Mutating a nanobody against a Priestia CAP domain

An isoleucine in a loop of the target, flanked by a tyrosine and a threonine, offers a branched hydrophobic side chain just ahead of a helix. The target is a CAP domain-containing protein from Priestia, possibly one domain of it, and the binder is a nanobody.

Target: MKSRSSKSKRIANSVTEYQSKKSRISKVSNSADFSFPHQSFQEQVVALVNVERKRPDIAPLMINLNLSKVANLKAADMRDNNYFSHYSPQYGTPFEMLKNFGGSYQYAAENIAAGYITPQAAFEGWKNSPSHYASMLNANYKYTGIGYVLGLESNRYKAYWVQLFKG

Starting nanobody: QVQLVESGGGLVQAGDSLRLSCAASGLTFSNYYMGWFRQAPGREREFVASINSDGSSPYGTDSVKGRFAISRDNAKNTMYLQMNSLKPEDTAVYYCAADRGDYGGGEESYWGQGTQVTVSS

In silico complex, binder last:
Amino acid sequence: MKSRSSKSKRIANSVTEYQSKKSRISKVSNSADFSFPHQSFQEQVVALVNVERKRPDIAPLMINLNLSKVANLKAADMRDNNYFSHYSPQYGTPFEMLKNFGGSYQYAAENIAAGYITPQAAFEGWKNSPSHYASMLNANYKYTGIGYVLGLESNRYKAYWVQLFKG
Amino acid sequence: QVQLVESGGGLVQAGDSLRLSCAASGLTFSNYYMGWFRQAPGREREFVASINSDGSSPYGTDSVKGRFAISRDNAKNTMYLQMNSLKPEDTAVYYCAADRGDYGGGEESYWGQGTQVTVSS
């Protein structure tokens, strides 16, 4: 049987939302086991994004730990359920996830990627995409979080990435 | 056929140094970002260090900054990890990774087979 794979890596267009009023904070029940294991790549990706923001004199993004936990939940959801899309069959849109898990925001965006295994490569993939790069430079965002999970043997992609932005 | 082959691992004592090498073949090495990952028993593989395609932007995580230095020699198709002041918590299998930042999903990413580093106290 012939297995066809058209791409080893994927990027979906960035999605954004503006709300005319502040989002209501929705508190999600937390267990003590909600952890974020790959924090070192988060530092590199955010540092690279902040270099890009410095050139047009835009304030740097600050890492928000809860936003990184939501981003990692999305990355794990894509890995575990074998899909690549801003829409989660389980959690809905990124903005539904943020309302349920991510705290209040006025502006938000999501960048996703799959197949890149190093933080520099994932960042460059997003930077070279106009819609993703625009989200990186949007001055309305103040916080970011990064999710990253390695693919399982059964997955099409070797890794899954999510960057969330909010302001 | 792409191959990434790590070497230079071994058993050492705390405070010692090791230099890992990753020899690459079957790819245009100068087009790839390169990285080192490590995996301790019972743990997920974790990122350690990376370097851009021409070697001008090395990066290491906070846990290894000041102790580990990544470099590459594009003429020899080889990446290196100089590991100084080794600690028992650095014990792991170390994996070479090759990757590209292409938009639209062109080129594959690759892992090496790994080399064991064991640091005794």

All structures here are computed, and the effect of each mutation is judged from the modelled interface rather than measured. Numbering runs sequentially along each chain, without an antibody scheme.

That isoleucine is target I117, and at the outset the binder's A97, D99, S109 and W111 gather around it. Each candidate is built from the current lead and compared with it.

The first candidate, E107P in CDR3, is predicted to diminish binding. The backbone of E107 hydrogen-bonds to target S8 and K9, whereas the mutant finds no reliable pose. Proline lacks an amide hydrogen and restricts the backbone, and either could disrupt this arrangement.

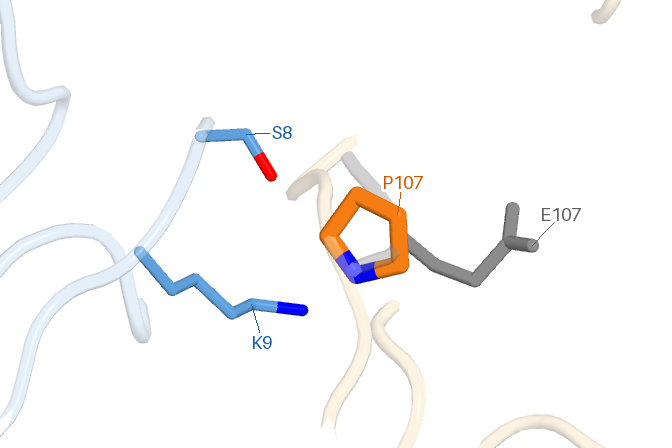
E107P overlaid on the earlier pose near target S8 and K9, with the old side chain gray, the new one orange and target residues blue. Each close-up shows one of several predicted models, with close polar atoms joined by dashes; some don't hold up in repeat predictions, and the text doesn't count them.

Y103F, also in CDR3, is predicted to diminish binding sharply. Y103 rests against target I11 and S129, and with phenylalanine the complex cannot be modelled with confidence. Only a hydroxyl is removed, and the packing contacts do not explain so large an effect.

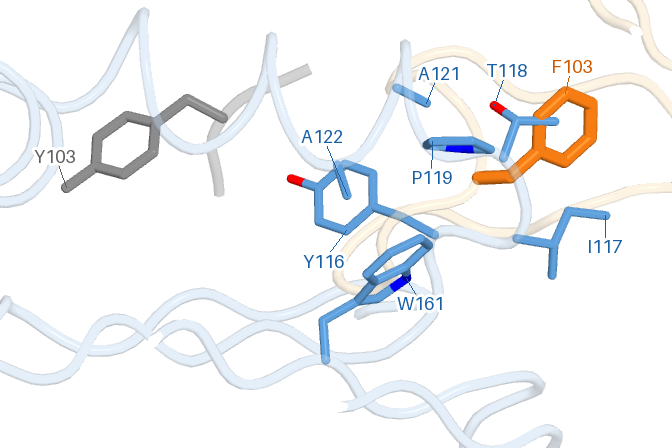
Y103F overlaid on the earlier pose, with target Y116, I117, T118 and A121.

Pairing Y33I in CDR1 with N52S in CDR2 gives a large predicted boost in binding, and this becomes the current lead. Isoleucine keeps the tyrosine's packing against target Q120 and A121 but drops E124. S52 merely grazes Q120, where N52 made a backbone hydrogen bond. Smaller side chains may fit this helix better, though neither mutation can be credited alone.

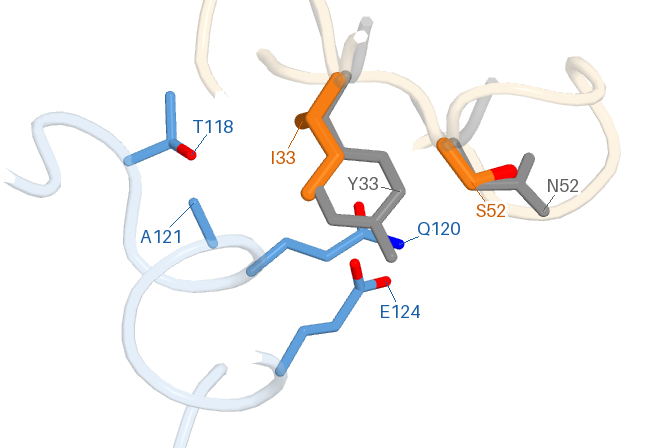
Y33I and N52S beside target T118, Q120, A121 and E124.

With D99E in CDR3, predicted binding diminishes steeply. D99 lies against target Y116, I117 and A121, and hydrogen-bonds to the backbone of I117 and T118 and to the T118 side chain. The glutamate version has no dependable pose. The charge is unchanged, so the extra methylene probably carries the carboxylate past its partners.

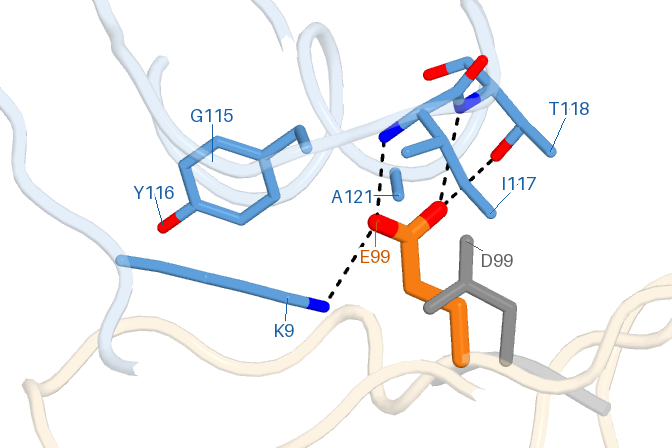
D99E beside target Y116, I117, T118 and A121.

Y59I in CDR2 is predicted to boost binding and is carried forward. The tyrosine packs against target Q44, while isoleucine reaches both Q44 and Q120. The pose shifts, and Q44 trades its hydrogen bond with binder S50 for one with the backbone of binder G60. A compact side chain seems to fit better between these two helical glutamines.

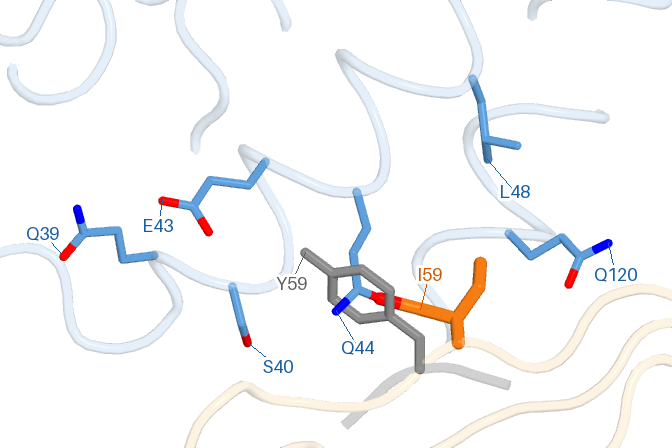
Y59I with target Q44, L48 and Q120.

Combining S52N, I59Y, Y103S and S109N is predicted to diminish binding greatly. No convincing pose remains. The candidate reverses two accepted mutations, removes the ring that lies on target R10 and S129, and alters S109, which packs against target I117 and hydrogen-bonds to G115 and K158. The blame cannot be apportioned.

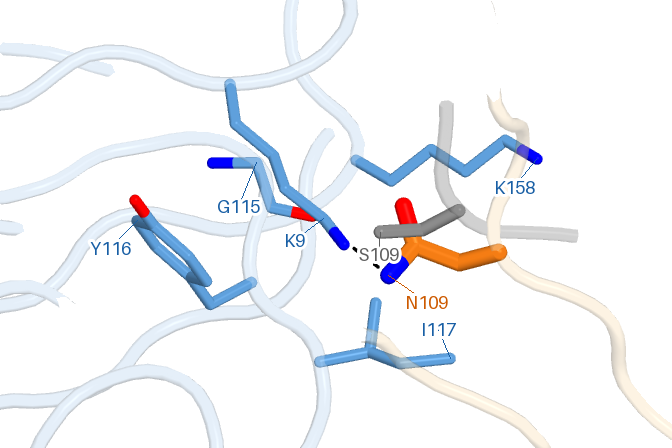
S109N beside target G115, I117 and K158.

For E108R in CDR3, the prediction is diminished binding. In the current lead E108 only brushes target S5 and S6, and the arginine only brushes K9. A positive charge might be unwelcome near this lysine-rich stretch, but such slight contacts settle little.

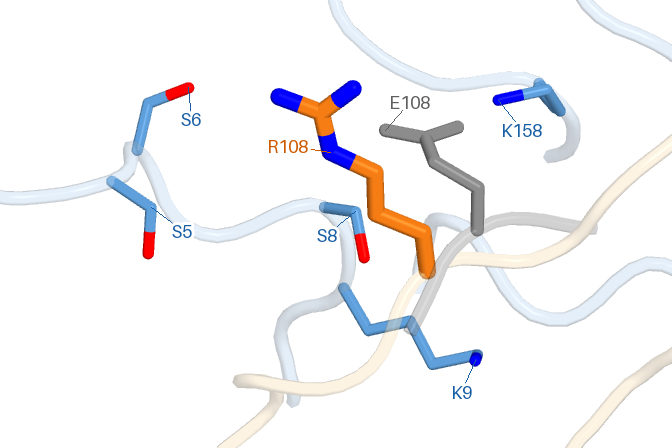
E108R near target S5, S6, K9 and K158.

Together, I33D, I59Y, G101S and Y103A are predicted to diminish binding severely, and the model cannot place the nanobody reliably. Aspartate puts a charge where I33 packs against target T118, Q120 and A121, and serine adds bulk where G101 bonds backbone to backbone with target G125. Either could contribute, as could the two other mutations.

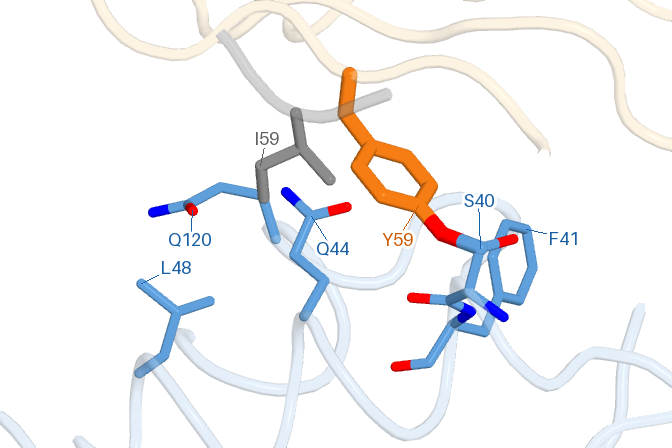
I59Y with target F41, Q44, L48 and Q120.

S52L is predicted to diminish binding. Leucine packs against target Q120, which serine hardly reaches, so added contact does not guarantee improvement. The larger side chain may crowd that polar residue.

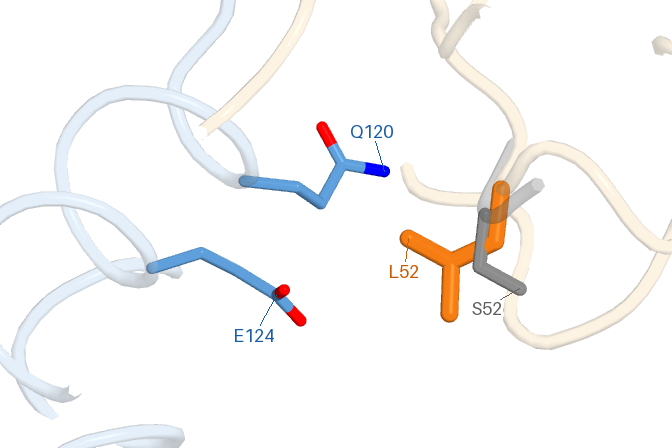
S52L next to target Q120 and E124.

Predicted binding diminishes markedly with I33A, I59Y, Y103A and E108V, and again no trustworthy pose emerges. The alanines trim side chains that cover target T118, Q120 and A121 on one side and R10 and S129 on the other. Lost packing is a plausible cause, but no single mutation is isolated.

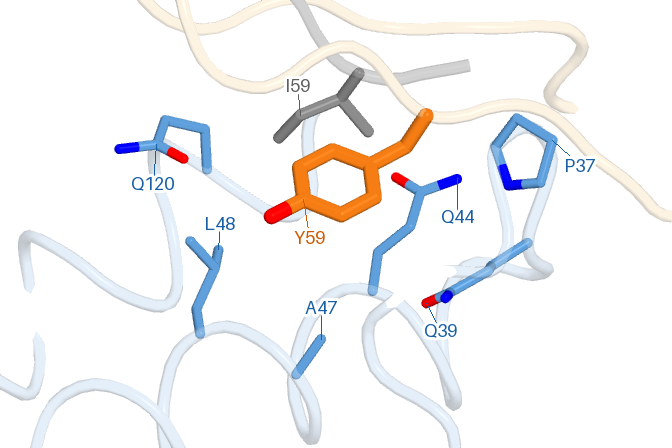
I59Y with target Q44, A47, L48 and Q120.

I51T in CDR2 is predicted to boost binding, giving a new current lead. Both side chains make only glancing contact with target Q120, but the binder's framework F47 now packs against target Y148. The benefit may be indirect, through how the nanobody sits.

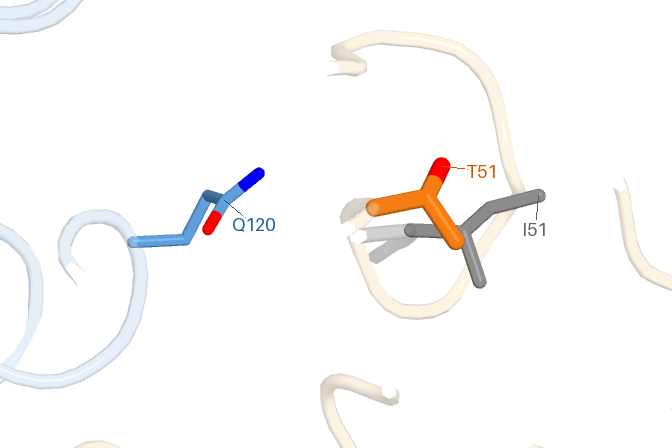
I51T near target Q120.

The CDR3 set R100H, G105E, E108Y and S109I is predicted to diminish binding heavily and leaves the pose unresolved. In the current lead, E108 forms a salt bridge with target K158, while S109 and the R100 backbone hydrogen-bond to target K9. Removing that charge and hydroxyl could be costly, as could enlarging G105, which skirts target K7 to K9.

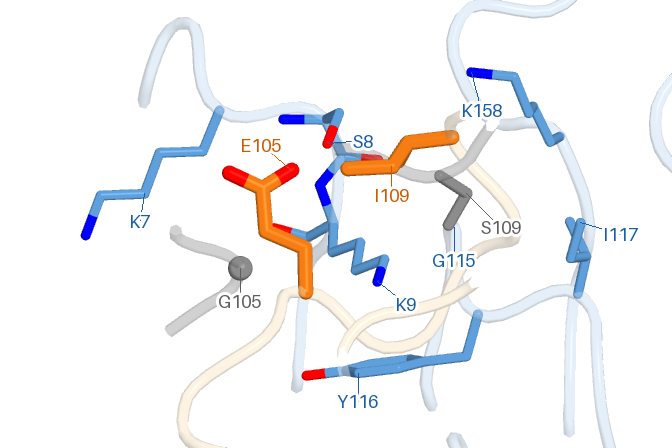
S109I and G105E overlaid on the earlier pose, with target K9, Y116, I117 and K158.

S57F in CDR2 brings a large predicted drop in binding. The backbone hydrogen bond to target Q120 survives, and the ring gains target L48. However, the pose shifts, separating binder F37 from target I117, binder F47 from Y148 and binder I59 from F41. One new hydrophobic contact apparently costs three others here.

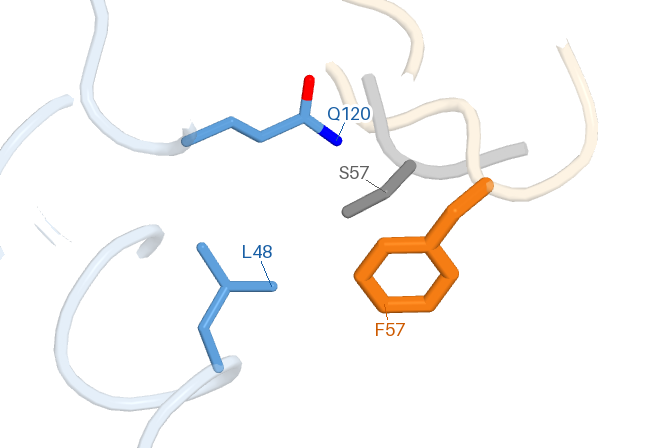
S57F beside target L48 and Q120.

N31R, S56T, S57F and E108R together are predicted to boost binding, and all four enter the current lead. In a shifted pose, F57 lies on target A47 and L48 and keeps the backbone bond to Q120. R31 and T56, like their predecessors, make no lasting contact, and R108 gives up the salt bridge to target K158. S57F and E108R each fared worse alone, so their effects seem to depend on context, and the contacts do not reveal what makes the combination work.

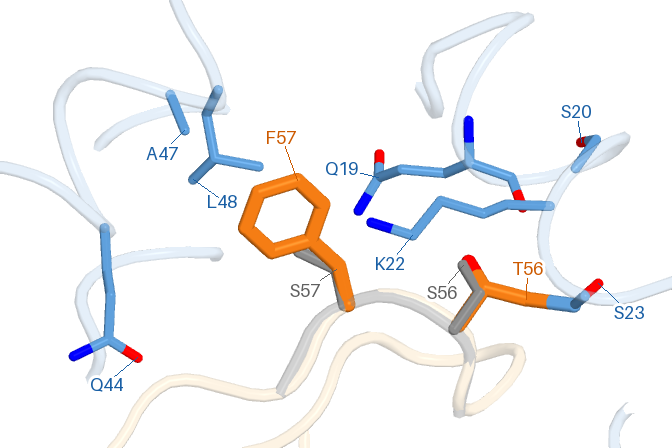
S57F and S56T with target Q44, A47 and L48, the old binder overlaid on the new pose.

G101N in CDR3 is predicted to diminish binding drastically. The glycine sits lightly against target Y116, A121, E124, G125 and N128, and the asparagine mutant has no credible pose. There is probably little room for a side chain, or the loop needs glycine's flexibility.

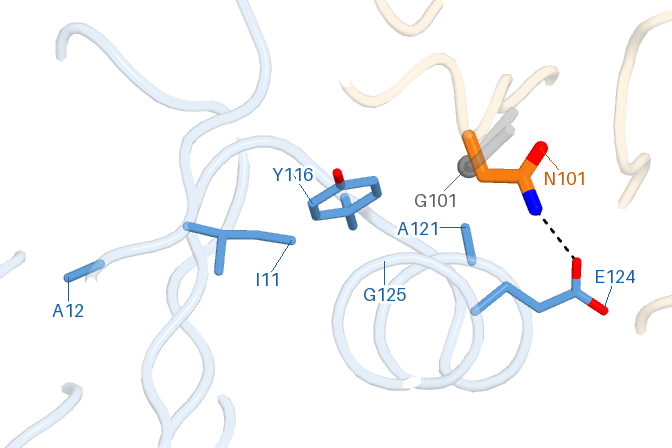
G101N with target Y116, A121, E124 and G125.

Made by itself, the reversion I59Y is predicted to diminish binding strongly. I59 now touches target F41, Q44, V45, P119 and Q120, while tyrosine retains only Q44. As the pose moves, binder F37 leaves target I117 for F41, binder S50 loses T118 and its backbone bond to Q120, and binder D62 approaches the like-charged target E43. The ring appears too bulky for this niche.

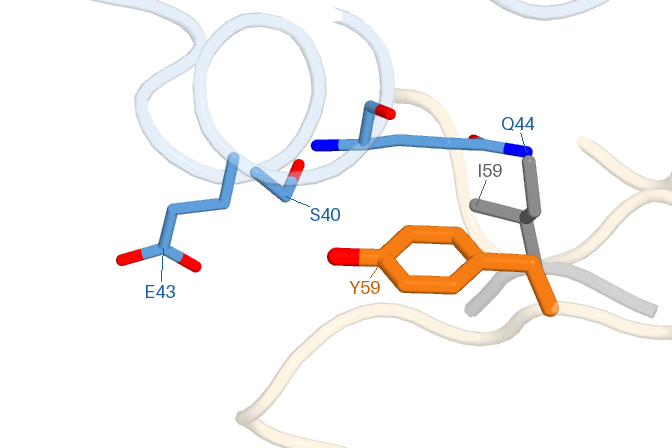
I59Y near target S40, E43 and Q44, the old binder overlaid on the new pose.

D99S is predicted to diminish binding steeply. The aspartate's hydrogen bonds to target I117 and T118 give way to an uncertain pose. Since both longer glutamate and shorter, neutral serine fare badly, the site seems to need a carboxylate at just this reach.

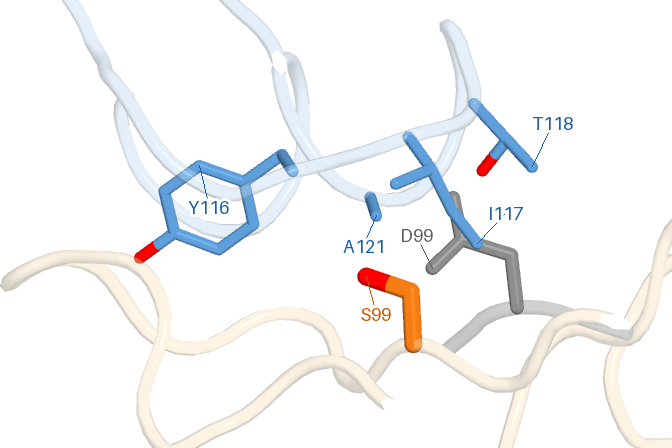
D99S beside target Y116, I117, T118 and A121.

The best design overall carries N31R, Y33I, I51T, N52S, S56T, S57F, Y59I and E108R. Its modelled interface is confident, and its predicted binding is far better than at the start.

Final nanobody: QVQLVESGGGLVQAGDSLRLSCAASGLTFSRYIMGWFRQAPGREREFVASTSSDGTFPIGTDSVKGRFAISRDNAKNTMYLQMNSLKPEDTAVYYCAADRGDYGGGERSYWGQGTQVTVSS

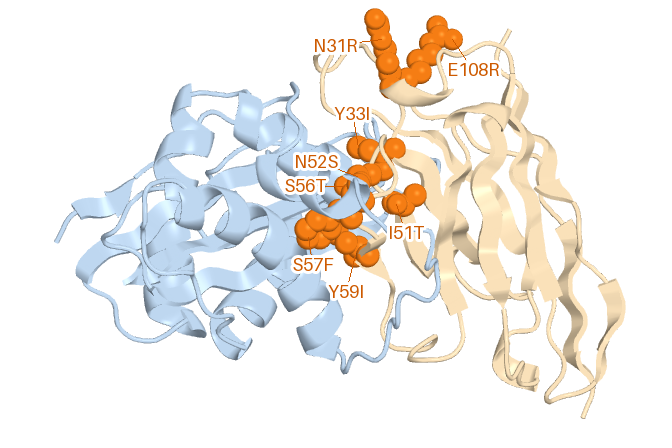
The final complex, with the target pale blue, the binder pale orange and side chains that differ from the start as orange spheres.

Against this target, the predictions favor aspartate at binder position 99, hydrogen-bonded to the I117 and T118 loop, with binder F37, S109 and W111 enclosing target I117. They favor compact hydrophobic side chains on the helices: isoleucine at 59 among target F41, Q44, V45, P119 and Q120, and isoleucine at 33, paired with a small serine at 52. The binder's framework also carries the interface, with F47 on target F41, P119 and Y148, while S50 hydrogen-bonds to target Q120. Phenylalanine at 57 can cover target A47 and L48, but is favored only alongside its companion mutations.

In CDR3, the predictions favor keeping G101 and Y103 and avoiding proline at 107. They also argue against resizing D99, tyrosine at 59, leucine at 52, and new contacts that come at the expense of the packing around target I117.